Side-chain choices for a nanobody against a Sulfolobaceae nucleotidyl transferase domain

The surface this nanobody covers is a stretch of beta strands flanked by helices and loops, mixing acidic side chains with hydrophobic ones. It belongs to a polymerase nucleotidyl transferase domain-containing protein from Sulfolobaceae. Every structure and binding effect I describe is computed, not measured.

Target: MEKVVENFVEKVKEKYEGKVTIVLFGSRARGDYWPSSDYDFMIFLERVEDKTKEAYEIYKLKRGFSADIIVLSKDELKDKIVEKMLEDKIVIYDGLGLFR

Starting nanobody: QVQLVETGGGLVQPGGSLRLSCTASGFTSSLGWMNWVRQAPGKGLEWLSGIMRDGESTYYADSVKGRFTISRDNAKNTLYLQMNSLQPDDTAVYFCAKLSYIKARNVSPRSGGGYWGQGTQVTVSS

A model of the two together, with the target as the first chain:
């Protein structure tokens, strides 16, 4: 994982004091990506009042690479669309314990 | 200034087809996760479909799977919804939206749950 992506992940963990689960999905998780492919992150929080605002605050932590960021509350893991999007996931950090 | 504009709505007979377009402007990068959502008269928002940046990862609500096809042309910043086998229950205002979450439940198109177009009316009637 590139240094700029590792820095982003560490900043997200710091922002939420480890109370976050960070999941890579899409082509980067499947292994069928081009070197220039964007990252797709699904970020789970304990509770989210305004997902769009939270996603914006997380985007501000990203530097030097392109990514799409989707923010969910932890209970949305059960959603059938979410489950399908995460079939080939890579769990980067599981501070909420959602995948143990 | 970011704007999404839907076109292609109209009146169509049951069993007919219609193709909606959504053109985006004011974005400085690729749009990422893009969505179609509809609101039938007197009903709440119903998420229909989403498509990832790659244009190949597509997802559908059960109510439209097999009948609707989402696609995108990133060179034109345009999102499409091909709707086949339309029925009266498909009558609604159709919105395209850039969302930072999955499904558009419990949010208004105008209240800040992402970037939304103004919507285009689709009416399916004999």
């Amino acid at each position: 994982m590139e240094k700029v992506v590792e820095n982003f992940v560490e900043k997200v963990k710091e922002k939420y004091e480890g109370k976050v689960t960070i999941v890579l999905f899409g082509s980067r998780a499947r292994g069928d990506y081009w070197p220039s492919s964007d990252y797709d992150f699904m970020i789970f929080l304990e509770r989210v009042e305004d997902k769009t605002k939270e996603a914006y605050e997380i985007y501000k932590l990203k530097r030097g690479f392109s990514a799409d960021i989707i923010v969910l509350s932890k209970d949305e893991l059960k959603d059938k669309i979410v489950e399908k999007m995460l079939e080939d996931k890579i769990v980067i950090y599981d501070g909420l314990g959602l995948f143990r | 200034q970011v704007q999404l504009v839907e076109t292609g709505g109209g009146l169509v007979q049951p069993g007919g087809s219609l193709r909606l377009s959504c053109t985006a402007s004011g974005f400085t990068s690729s749009l990422g996760w893009m969505n179609w959502v509809r609101q039938a008269p007197g009903k709440g928002l119903e998420w229909l479909s989403g498509i990832m940046r790659d244009g190949e990862s597509t997802y559908y609500a059960d109510s439209v799977k097999g009948r609707f096809t989402i696609s995108r042309d990133n060179a034109k910043n345009t999102l499409y919804l091909q709707m086949n086998s339309l029925q009266p229950d498909d009558t609604a205002v159709y919105f395209c939206a850039k969302l930072s979450y999955i499904k558009a439940r419990n949010v208004s198109p105008r209240s800040g749950g992402g970037y939304w177009g103004q919507g285009t009316q689709v009416t399916v009637s004999s």

Numbering is sequential along each chain, not by an antibody scheme. Each round is compared with the parent, meaning the best design so far.

1. Relative to the parent, Y59R makes the predicted interaction much weaker. The CDR2 tyrosine rests against target helix residues I81, K84 and M85, whereas the arginine variant cannot be placed reliably. A positive charge probably suits neither the hydrophobic pair nor the lysine.

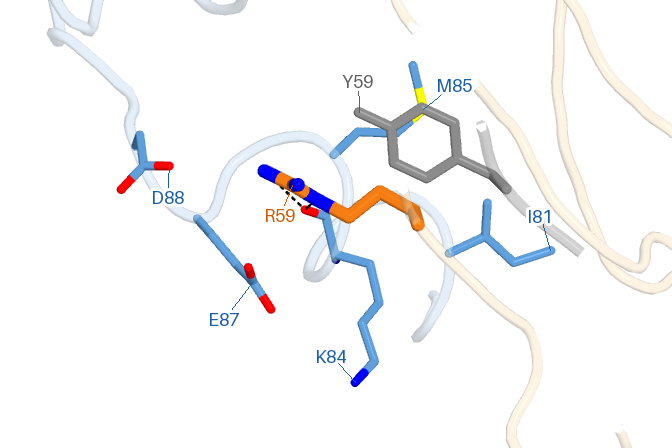
Y59R near target I81, K84 and M85, with the old side chain gray, the new one orange and target residues blue. Dashes in these pictures mark polar contacts in a single prediction; a bond that most other predictions lack is treated as absent in the text.

2. If I had to sum up the prediction for G32V in a word, it'd be worse. This CDR1 glycine only grazes target D68, and valine yields no dependable model. A branched side chain may crowd the target strand or strain the loop.

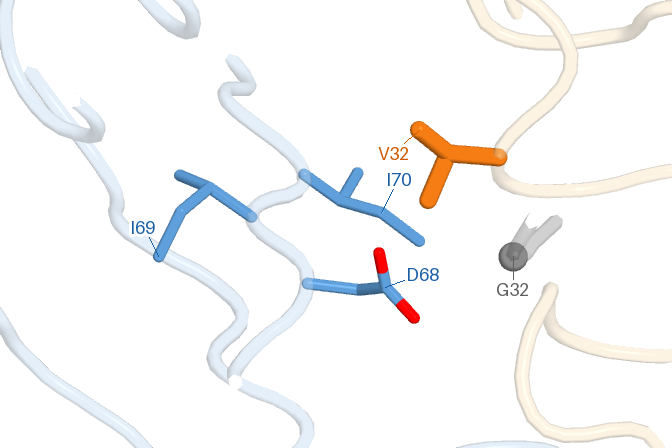
G32V beside target D68, I69 and I70.

3. The expected effect of R53F is that binding gets much weaker. The CDR2 arginine forms salt bridges with target D38 and D40. The variant's placement is uncertain, but phenylalanine cannot pair with carboxylates, which plausibly explains the loss.

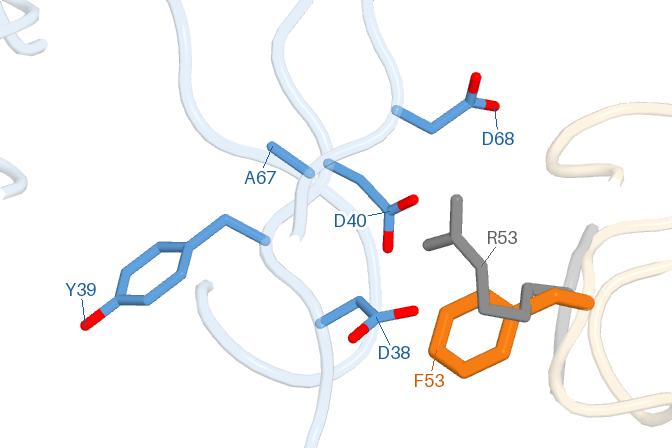
R53F laid onto the parent's pose, near target D38, D40 and D68.

4. In this binder, Y101L reduces predicted binding. The CDR3 tyrosine lies against target K51, and the leucine variant has no clear binding mode. A flat ring may cradle the lysine's long chain better than leucine can.

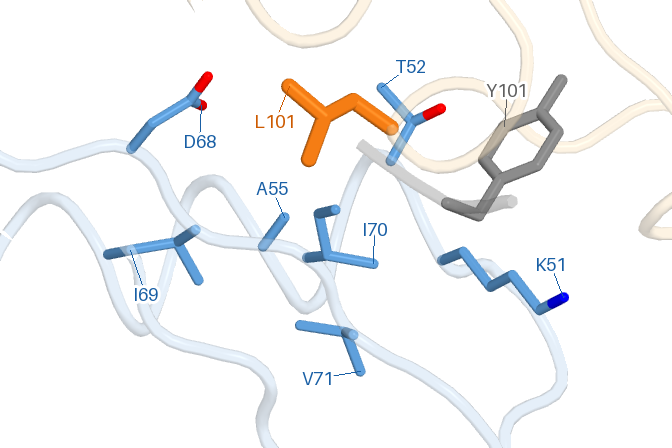
Y101L with target K51, T52 and A55.

5. The binder is changed by M52Y and Y101M, and what follows for modelled binding is impairment. In the parent, M52 in CDR2 touches target F25 and Y101 touches target K51. With no trustworthy structure for the double substitution, I can't divide the blame.

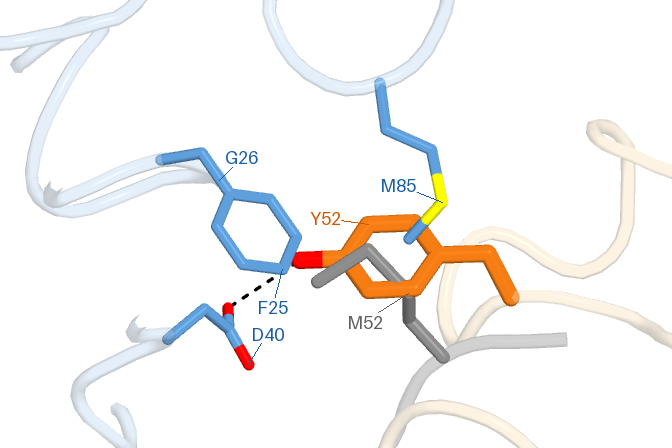
M52Y among target F25, G26, D40 and M85.

6. Relative to the parent, G113I weakens the computed interaction. This CDR3 glycine just brushes target T52, and the variant's position is unresolved. So slight a contact explains little, though the loop may need glycine's flexibility.

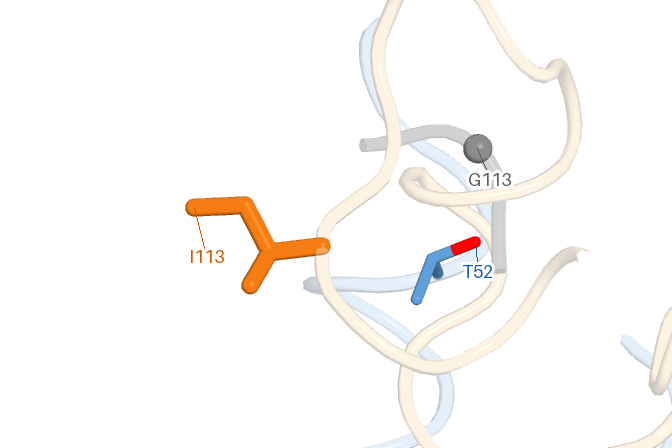
G113I laid onto the parent's pose, beside target T52.

7. In a word, the prediction for E56R with K103R is better. In CDR2, E56 has no lasting contact, while R56 forms a salt bridge with target D32, albeit near the like charge of target R30. In CDR3, R103 keeps the lysine's bridge to target D79 and adds packing against target I81. Either substitution could be responsible, and both pass into the new parent.

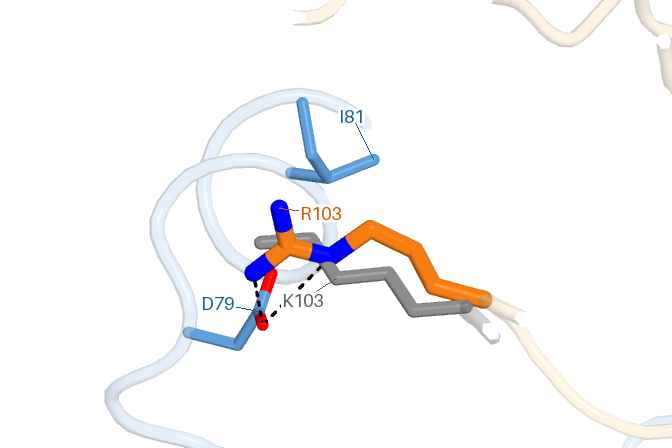
K103R with target D79 and I81.

8. The expected effect of W33I is much weaker binding. The CDR1 tryptophan covers target I70 and M85, and its backbone hydrogen-bonds to target D68. Isoleucine gives no reliable complex, presumably because it is too small to span that hydrophobic surface.

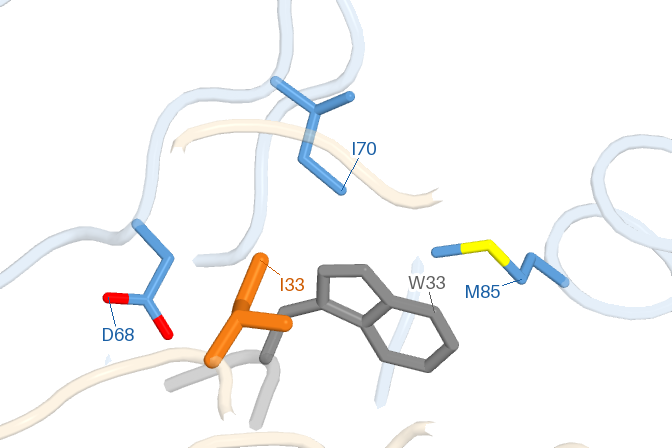
W33I facing target D68, I70 and M85.

9. In this binder, Y59L reduces computed binding. Leucine still reaches target I81 and M85 but loses the tyrosine's contact with target K84. Elsewhere, binder R53 gains a salt bridge to target D68 and binder S30 loses a hydrogen bond to target D38, among other changes. My reading is that leucine covers the helix less well than a ring.

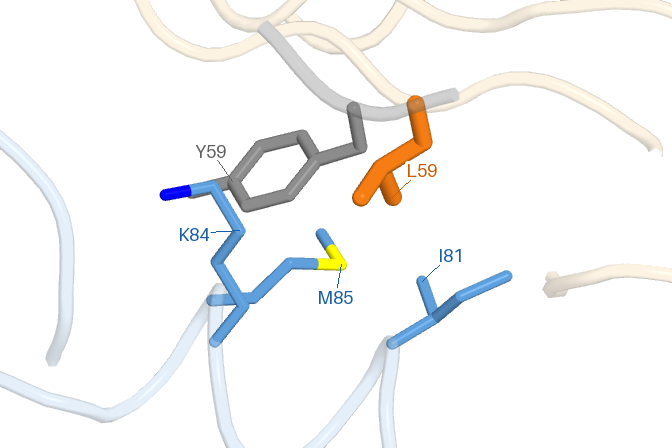
Y59L against target I81, K84 and M85.

10. The binder takes G32N and M52V, and the predicted result is impaired binding. Like glycine, N32 hardly meets target D68. V52 retains target F25 and D40 but loses methionine's reach to G26 and M85. The binder also shifts, and its D54 gives up a salt bridge to target R30. The shorter side chain may matter, but neither substitution is tested alone.

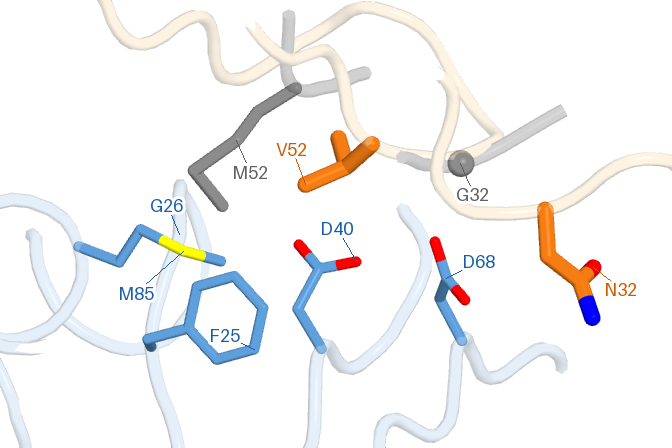
M52V and G32N with target F25, G26, D40, D68 and M85.

11. Relative to the parent, Y59F makes the modelled interaction stronger. Phenylalanine holds target I81 and K84, though not M85, while binder W33 gains target I81 and binder S100 gains a hydrogen bond to the backbone of target I69. Together with the arginine and leucine results, this suggests the site prefers an aromatic ring and has no need for the hydroxyl. F59 is carried forward.

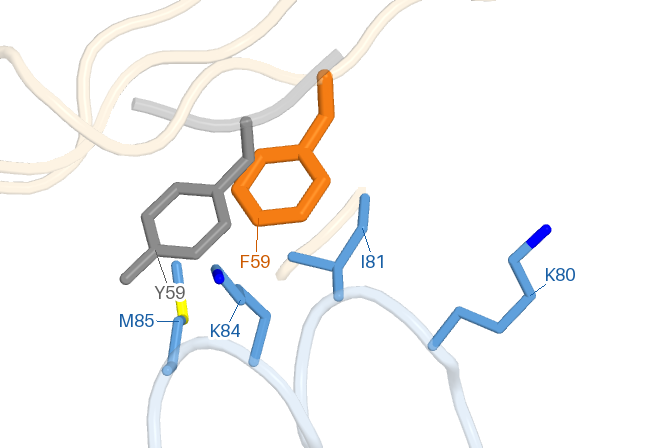
Y59F alongside target K80, I81, K84 and M85.

12. My one-word summary of the prediction for S100A with Y101L is worse. In CDR3, S100 hydrogen-bonds to the backbones of target I69 and V71, and Y101 leans on target K51. Both replacements merely skim K51, and the binder moves, breaking its W33 backbone bond to target D68. Y101L is already unfavorable in round 4, so alanine's share is unclear.

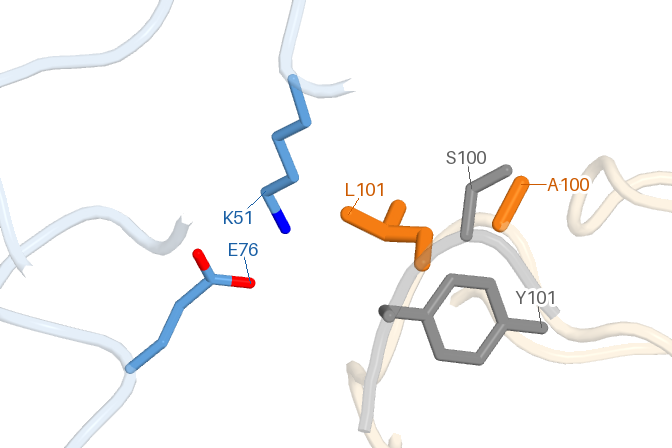
S100A and Y101L near target K51 and E76, with the parent laid onto the new pose.

13. The expected effect of K98Y is that binding gets far weaker. The CDR3 lysine forms a salt bridge with target D68, whereas tyrosine finds no stable partner. The binder repositions and again loses its W33 bond to that aspartate, suggesting that the charge pair helps align the interface.

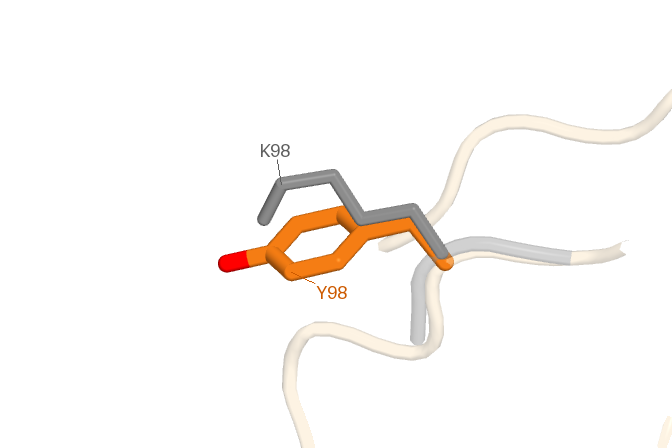
K98Y with the parent laid onto the new pose and no target residue near enough to draw.

14. In this binder, R53W sharply reduces predicted binding. The salt bridges to target D38 and D40 disappear, and tryptophan makes no consistent contact. As the binder shifts, its W33 and G112 lose their backbone bonds to target D68 and T52, respectively. Bulk apparently cannot replace charge here.

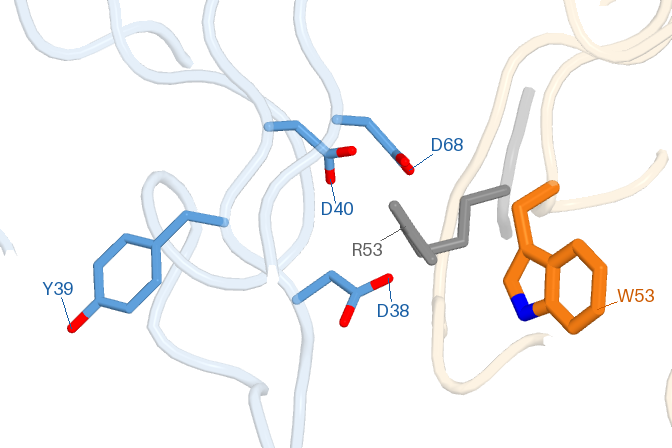
R53W beside target D38, Y39, D40 and D68.

15. The binder is changed by S100F, and what follows for computed binding is enhancement. Phenylalanine gives up serine's hydrogen bond to target I69, keeps the backbone pairing with target V71, and settles against A55 and Y59 of a target helix. The binder's own F59 also picks up target M85. Burying nonpolar surface probably outweighs the lost bond, and F100 joins the parent.

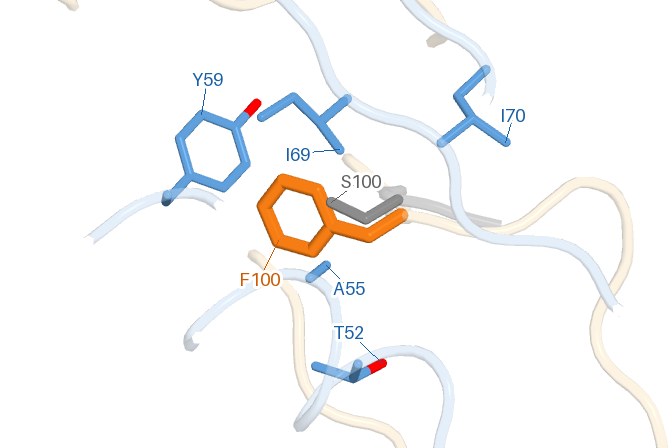
S100F among target A55, Y59 and I69.

16. Relative to the parent, S29N makes the predicted interaction neither stronger nor weaker. The CDR1 serine only grazes target D38 and S66, while asparagine sits against S66 and hydrogen-bonds to it. That bond may simply repay the cost of displacing water. The parent keeps S29.

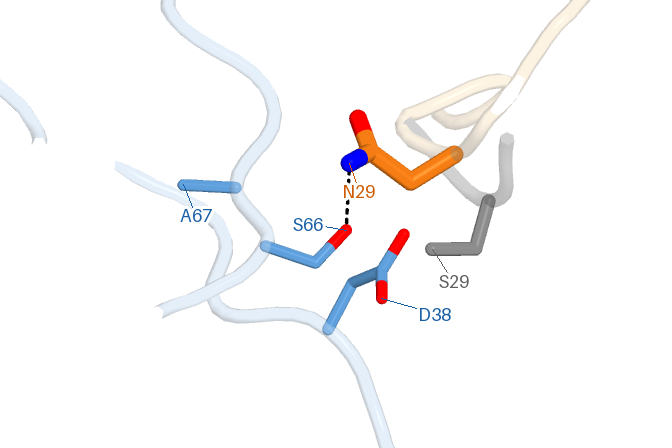
S29N near target D38, S66 and A67.

17. Summed up briefly, the prediction for R53F on this parent is much worse. Arginine's salt bridges to target D38 and D40 are lost, and the ring finds no lasting contact. The result matches round 3, so the gains elsewhere do not seem to make this charge dispensable.

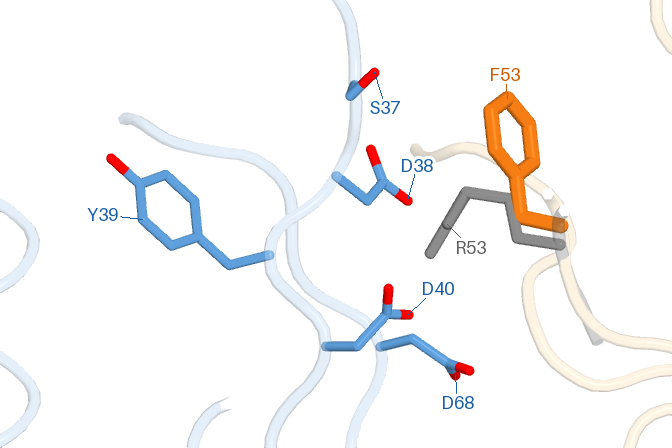
R53F with target S37, D38, Y39, D40 and D68.

The best design overall is the one from round 15, carrying E56R, Y59F, S100F and K103R. It is predicted to bind far better than the start, and its interface is modelled with confidence.

Final nanobody: QVQLVETGGGLVQPGGSLRLSCTASGFTSSLGWMNWVRQAPGKGLEWLSGIMRDGRSTFYADSVKGRFTISRDNAKNTLYLQMNSLQPDDTAVYFCAKLFYIRARNVSPRSGGGYWGQGTQVTVSS

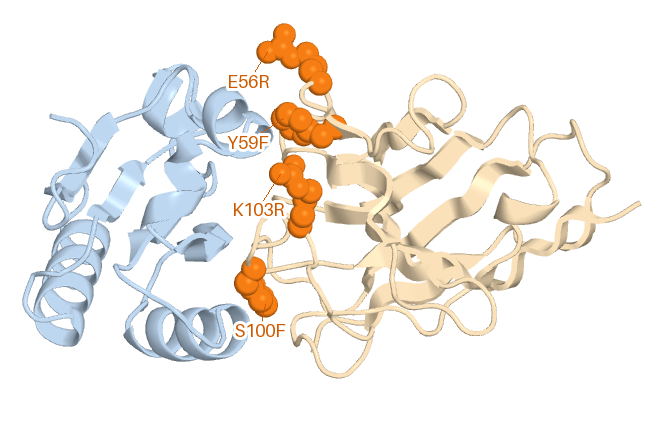
The final complex, with the target pale blue, the binder pale orange and side chains that differ from the start as orange spheres.

The predictions favor a binder that covers the target's hydrophobic surface around I70, I81 and M85 with large nonpolar side chains: W33, framework W47, F59 and I102, with M52 extending to target F25. They also favor rings in CDR3, where F100 meets target A55 and Y59 while its backbone pairs with target V71, and Y101 lies against target K51.

Opposite the target's aspartates, they favor positive charge: binder R53 for D38 and D40, K98 for D68, and R103 for D79. The case for binder R56 is less certain, since it is only tested with R103 and its salt bridge is not among the final design's main contacts.

The largest predicted losses come from replacing binder R53 or K98 with aromatics, shrinking W33, or putting arginine at position 59. The models also disfavor leucine at binder positions 59 and 101, and branched side chains in place of G32 or G113.